The starting design is a 118-residue nanobody for which the model finds no settled position on its target, a Cys-tRNA(Pro)/Cys-tRNA(Cys) deacylase from Bacillota. All structures and outcomes described here are computed predictions, plausible but untested by experiment.

Target sequence: MTKKVAKTNAARMLDKEKITYESLYYTVEDGKVDGVSVAGKIGYPPELVYKTLVASGASKQAYVFVIPVAEELDLKKAAKAAGEKKIEMVPVKDILSLTGYVRGGCSPVGMKKSFPTFVSAEAEQLSQLIVSAGKIGMQIKLAPTELVSVTKGQFAELTVLSQ

Starting nanobody: QVQLQESGGGLVQPGGSLRLSCIASGRTSSIFFMGWFRQVPGKERTFVSGISGKNDRTYYVNSVKGRFTISRDRAKNTVYLQMNSLKPEDTAVYYCAAFLLKNPPDYWGQGTQVTVSS

Predicted starting complex, target first:
Amino acid sequence: MTKKVAKTNAARMLDKEKITYESLYYTVEDGKVDGVSVAGKIGYPPELVYKTLVASGASKQAYVFVIPVAEELDLKKAAKAAGEKKIEMVPVKDILSLTGYVRGGCSPVGMKKSFPTFVSAEAEQLSQLIVSAGKIGMQIKLAPTELVSVTKGQFAELTVLSQ
Amino acid sequence: QVQLQESGGGLVQPGGSLRLSCIASGRTSSIFFMGWFRQVPGKERTFVSGISGKNDRTYYVNSVKGRFTISRDRAKNTVYLQMNSLKPEDTAVYYCAAFLLKNPPDYWGQGTQVTVSS
């Protein structure tokens, strides 16, 4: 059974830039939308699936951080990468107005404004990674270098190493 | 070039247990993640559980947490999936997979059938 979903702004931007990507779809069921559950639904290891976090610096500048779904953002490393004195997460209620995407469907690609974007350094080793396509139920798979190119971002050390 | 050999599937009653094994051979030192996926006919393959090659961090989808345990024996290059408290919805073909850095996940076992009869 195939259900087509309308292209998101992220997908349209990738098409316009002629970037190779694959669209991946999953059905949404209540209580099963954490990043590891999504990885299972689309058939990929969680270490290839990345979540998009929006944070603000002391300057009030917003920043985008893209890290593996099972990892946590290290706020000190994020501040260092962004050149900010401190970084704090943007309140969930502000995500839609800031990015144009709903929580849980926030893509690093095609936000309504350009924000400095940082992708976790371990992604550089991968041939492909998976991020939200900008809508709950849809993911995109693309090369990390293409993600950095289309977002005009950079790789950085961002995650808390937990044992 | 990695070869994967699965074993341990079978027929079991609800509430029962099975232990799947996956033996890896070849260039196993380059594996960054090994895991189990399952597929029901007519549906897409889904991730079940996996273990990181670097730090042995384990992952489980919510539907199997507390019931399934993944582990590895590095000396034998073997990954195990202990499946307890099996339910009819766990019925599927279970595939072992190995993922390498810088390459797409290309290495899959042949699959082993797990059937939980109602």

Residues are numbered sequentially along each chain, not by an antibody scheme. Each variant is made from the best design so far and compared with it.

The first substitution, P105->V, replaces a proline in the nanobody's CDR3 loop, whose contacts cannot be assigned without a reliable pose. It is predicted to be advantageous and is carried forward. V105 makes no consistent contact with the target, so the benefit may be indirect, perhaps from lifting proline's restriction on the backbone.

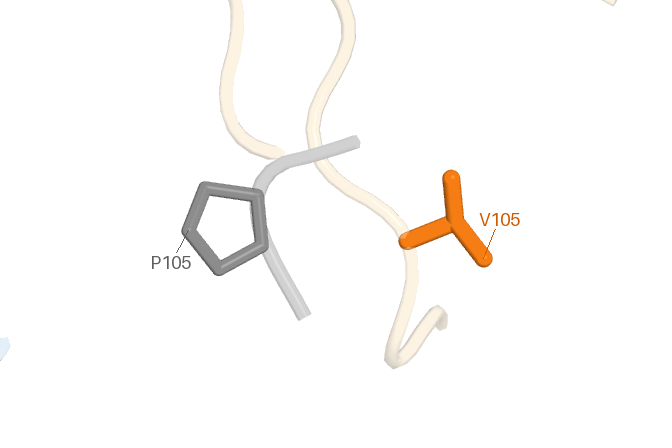
P105->V is shown with the old binder laid onto the new pose, the old side chain gray and the new one orange; target residues, blue in close-ups, are too distant to appear. Only one of the repeated predictions is pictured each time, with dashes for its possible hydrogen bonds; the discussion ignores those that don't recur across predictions.

F99, also in CDR3, rests against the target's P45 and L48, and F99->Y adds a hydroxyl to its ring. The change is computed to be unfavorable. The variant has no reliable placement, possibly because these nonpolar neighbors offer the hydroxyl nothing to replace the water it must shed.

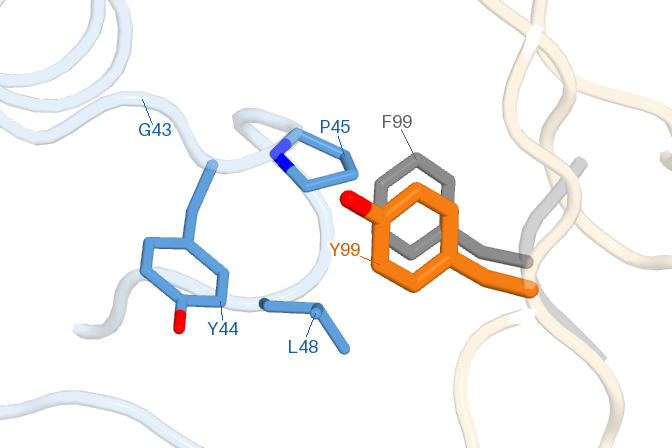
F99->Y is shown with target residues G43, Y44, P45 and L48.

In CDR2, R57 forms a salt bridge with the target's E71, lies against A70 and hydrogen-bonds to the A70 backbone. With R57->Y, the nanobody is less likely to bind, by the model, and its position becomes uncertain. Tyrosine can donate a hydrogen bond, but it lacks the positive charge that probably suits this spot beside a glutamate.

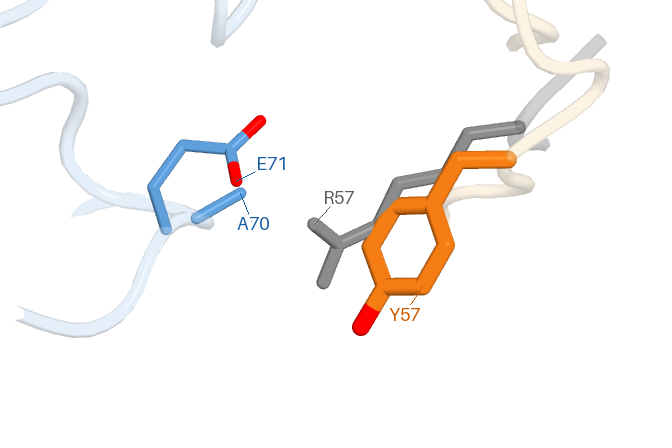
R57->Y appears beside the target's A70 and E71.

Y59->G removes a CDR2 side chain that covers the target's P46, E47 and A70 and hydrogen-bonds to E47. This is predicted to be severely damaging, and no dependable complex emerges. Glycine supplies neither the ring's surface nor its hydroxyl, and may also loosen the backbone.

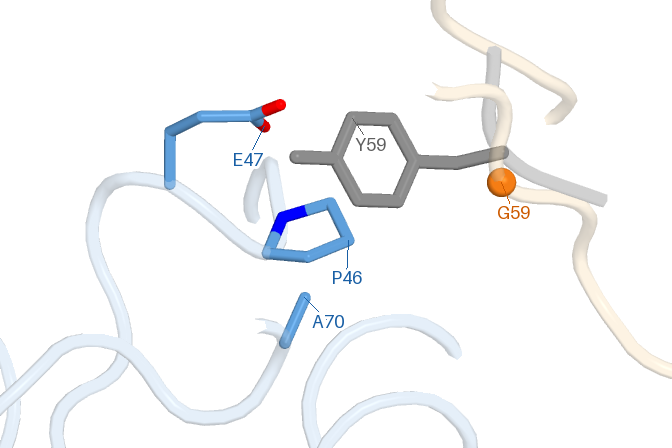
Y59->G is drawn with P46, E47 and A70 of the target.

The CDR3 residue L101 leans on the target's Q125. L101->N, which puts a polar amide in its place, is computed to be strongly unfavorable. The model can no longer place the binder with confidence. Although an amide could in principle pair with glutamine, this contact appears to depend on nonpolar packing.

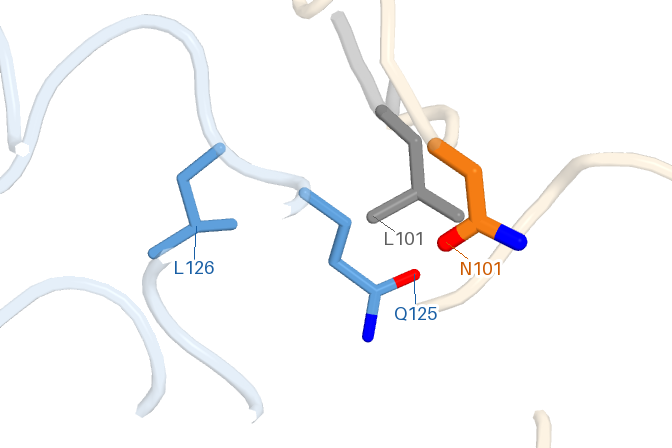
L101->N is shown near target residues Q125 and L126.

At the same position, L101->M exchanges the branched side chain touching the target's Q125 for an unbranched, still hydrophobic one. The variant is less likely to bind, by the model. M101 still meets Q125, so the contacts alone do not explain the decline; a more flexible side chain may cost more to hold in place.

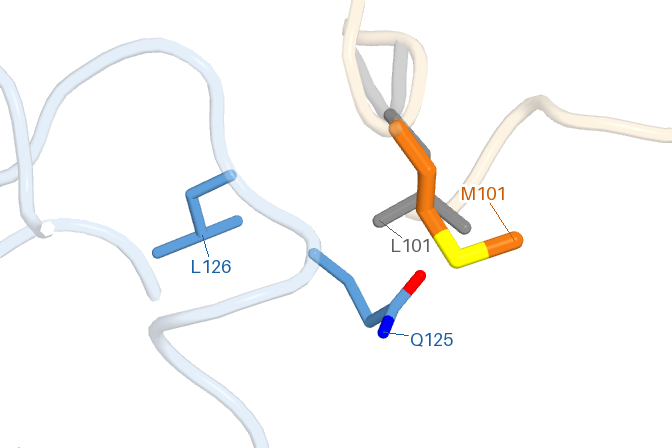
L101->M appears with the target's Q125 and L126.

Next along CDR3, K102 hydrogen-bonds to the backbone of the target's E124, rests on Q125 and pairs with it backbone to backbone. K102->L is predicted to be highly damaging, leaving the pose unresolved. Leucine has the same backbone groups, which suggests that lysine's reach or charged tip helps sustain the arrangement.

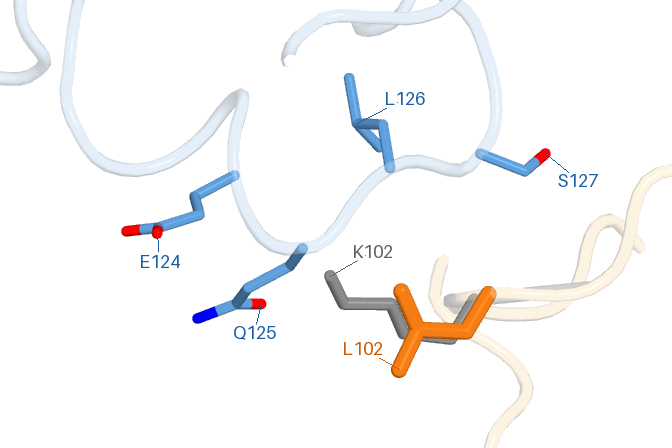
K102->L is drawn alongside target residues E124 through S127.

P104->E introduces an acid where a CDR3 proline only grazes the target's S127. The result is computed to be very unfavorable, with no clear docking position. So light a contact hardly explains this. Proline may shape the loop, or glutamate may be repelled by acidic target residues such as E124.

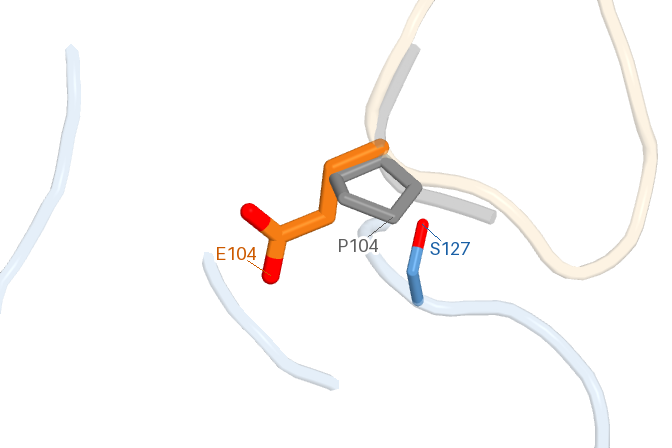
P104->E is shown next to the target's S127.

In CDR1, F32 lies against the target's E47, L48 and L126, spanning two stretches far apart in sequence. F32->S makes the nanobody much less likely to bind, by the model, and no settled pose remains. A small polar side chain probably cannot bridge the two leucines as the ring does.

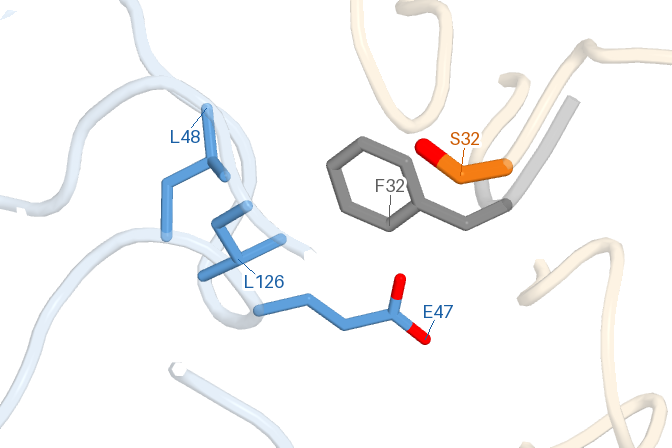
F32->S appears with target residues E47, L48 and L126.

The best design so far still carries only P105->V, and V105->N now makes this CDR3 position polar, replacing a valine with no lasting target contact. The substitution is predicted to be highly advantageous and is kept. N105 has no lasting contact either, but the binder's framework residue F37 now meets the target's P45. Asparagine may let CDR3 adopt a shape that brings the framework closer, though the contacts do not establish how.

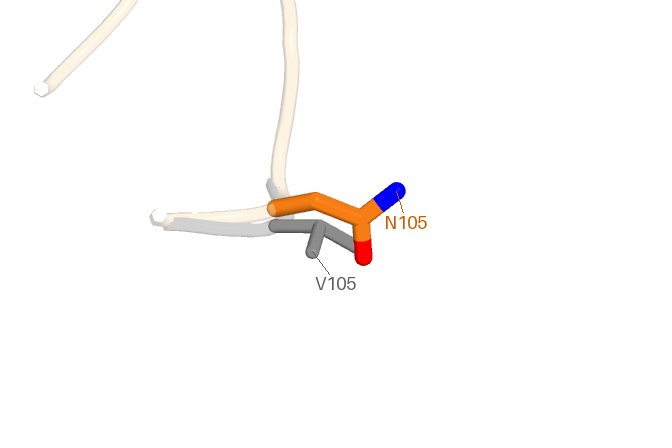
V105->N is shown with no target residue near enough to draw.

With N105 in place, F99->W enlarges the CDR3 ring that sits on the target's P45 and L48. This is computed to be unfavorable. W99 keeps P45 but loses L48, and the binder's F37 parts from P45, although its K102 gains a hydrogen bond to the target's E124 backbone. Taken with the tyrosine result, this suggests a space that fits phenylalanine better than larger, more polar rings.

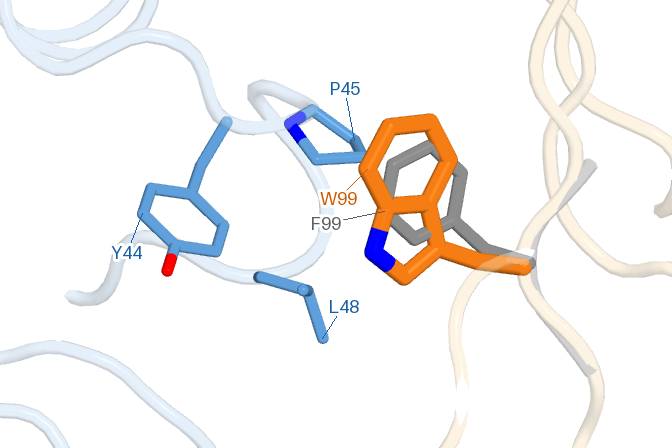
F99->W is drawn with the target's Y44, P45 and L48.

S52 in CDR2 hydrogen-bonds to the target's E47, and S52->A deletes just its hydroxyl. The model finds this variant far less likely to bind and gives it no reliable orientation. A carboxylate at an interface needs polar partners, and serine probably provides an important one.

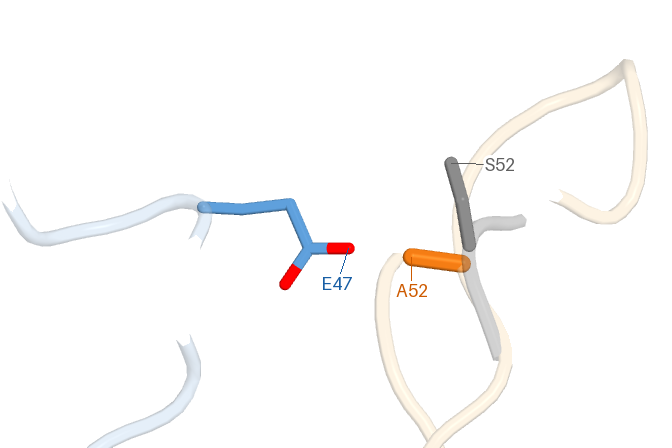
S52->A is shown beside target residue E47.

K102->S shortens the CDR3 lysine, which in the best design so far lies against the target's Q125 and shares a backbone hydrogen bond with it. The substitution is predicted to be severely damaging. The complex becomes uncertain, as it did with leucine, so neither nonpolar bulk nor a short polar group seems able to stand in for lysine.

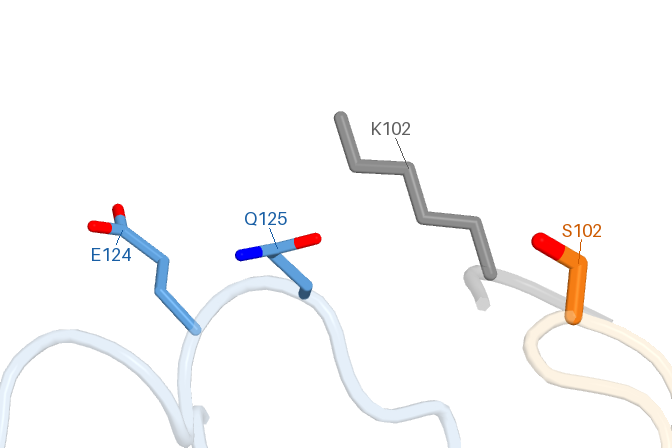
K102->S appears with E124 and Q125 of the target.

N55->S trims a CDR2 residue that has no persistent contact with the target. It is computed to be strongly unfavorable. S55 likewise has no regular partner, while the binder's F37 loses its contact with the target's P45. The local contacts leave this unexplained, though asparagine may support the turn of the loop.

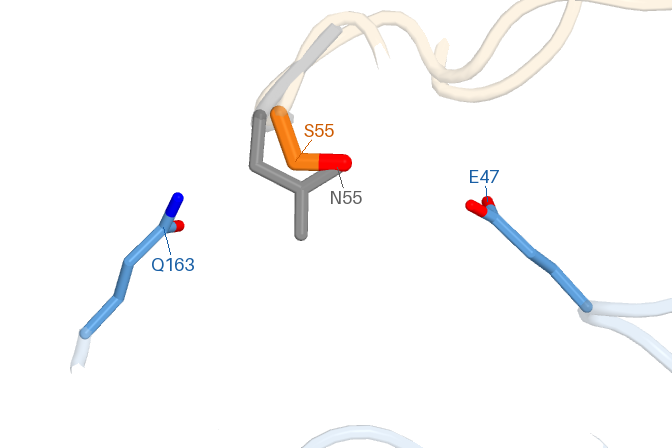
N55->S is drawn with target residues E47 and Q163.

Its CDR2 neighbor K54 also lacks a stable target contact, and K54->R changes the side chain while preserving the charge. This nanobody is more likely to bind, by the model, and becomes the best design so far. R54 just brushes the target's E122 and Q125. Arginine's longer reach may bring positive charge closer to E122, although no salt bridge is evident.

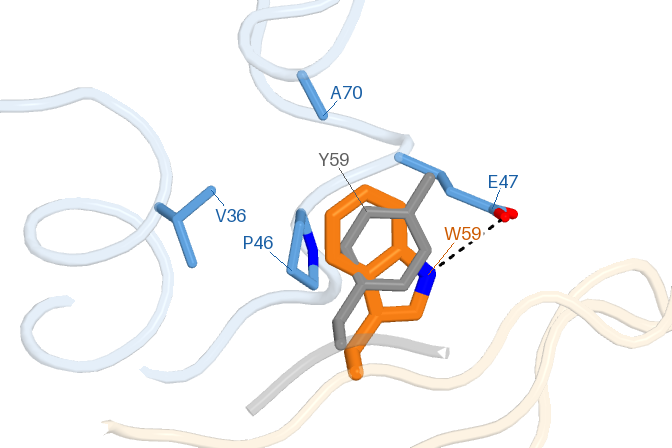
Y59->W is shown with target residues V36, P46, E47 and A70.

Correction of order: the CDR2 substitution Y59->W is tried just before K54->R, on the design that still has K54. It replaces the tyrosine that covers the target's P46, E47 and A70 and hydrogen-bonds to E47, and it is predicted to be damaging. W59 keeps that packing and reaches V36, but loses the hydrogen bond. The binder's F37 also leaves P45, and its R57 loses the bond to the A70 backbone. Extra surface apparently cannot replace the hydroxyl, so Y59 stays when K54->R is made.

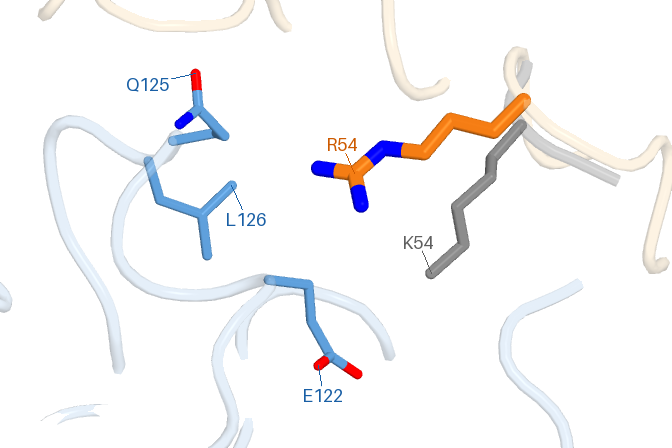
K54->R appears near the target's E122, Q125 and L126.

With R54 and N105 both present, L101->M again replaces the CDR3 leucine resting on the target's Q125. It is computed to be unfavorable here too. M101 retains that contact, but the binder's framework residue F47 no longer touches the target's G43. Leucine's branched shape may help seat the nanobody as a whole.

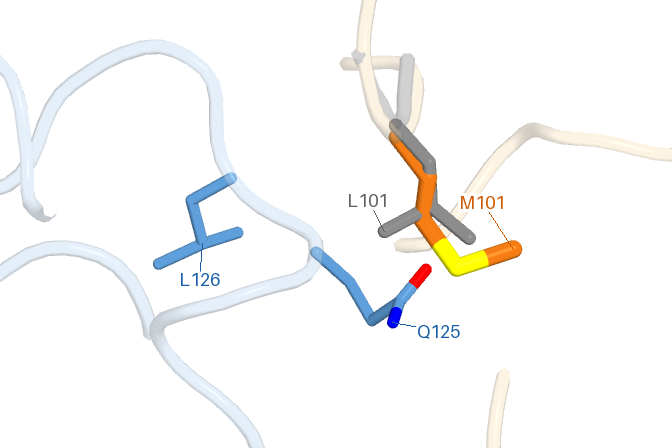
L101->M is drawn with target residues Q125 and L126.

The best design overall carries K54->R/P105->N. By the model, it is far more likely to bind than the starting nanobody, and its interface is predicted with confidence.

Final nanobody: QVQLQESGGGLVQPGGSLRLSCIASGRTSSIFFMGWFRQVPGKERTFVSGISGRNDRTYYVNSVKGRFTISRDRAKNTVYLQMNSLKPEDTAVYYCAAFLLKNPNDYWGQGTQVTVSS

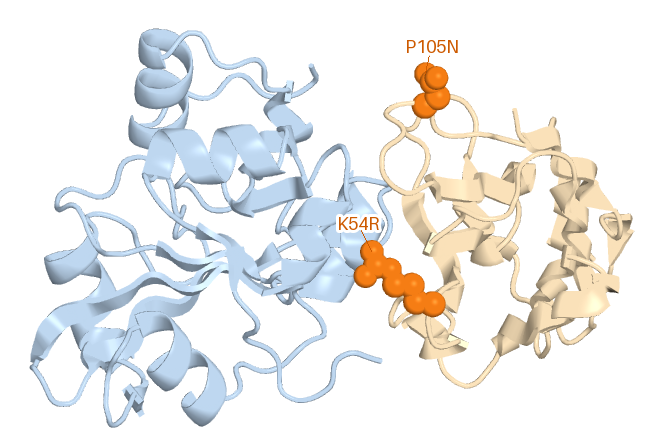
The whole final complex is shown with the target pale blue, the binder pale orange and the side chains changed by K54->R/P105->N as orange spheres.

The predictions favor a binder that lays aromatic side chains over the target's G40 to L48 stretch. On the nanobody, F32 bridges the target's L48 and L126, F99 covers P45 and L48, and F33, F37 and F47, which were never varied, extend this surface. The target's acids call for polar partners: binder S52 and Y59 donate hydrogen bonds to E47, and R57 pairs with E71. Along the target's E124 to S127 segment, the model prefers a branched hydrophobic leucine at binder position 101, a long, charged lysine at 102 and proline at 104, with N103 adding a backbone hydrogen bond to S127.

Binder positions with little direct contact matter as well. The predictions favor arginine at 54, asparagine at 105, and asparagine at 55, which in the final complex hydrogen-bonds to the backbone of the target's Q163. They disfavor enlarging the rings at 59 and 99, stripping those at 32 and 59, removing the hydroxyl at 52, giving up the positive charge at 57 or 102, and placing an acid at 104.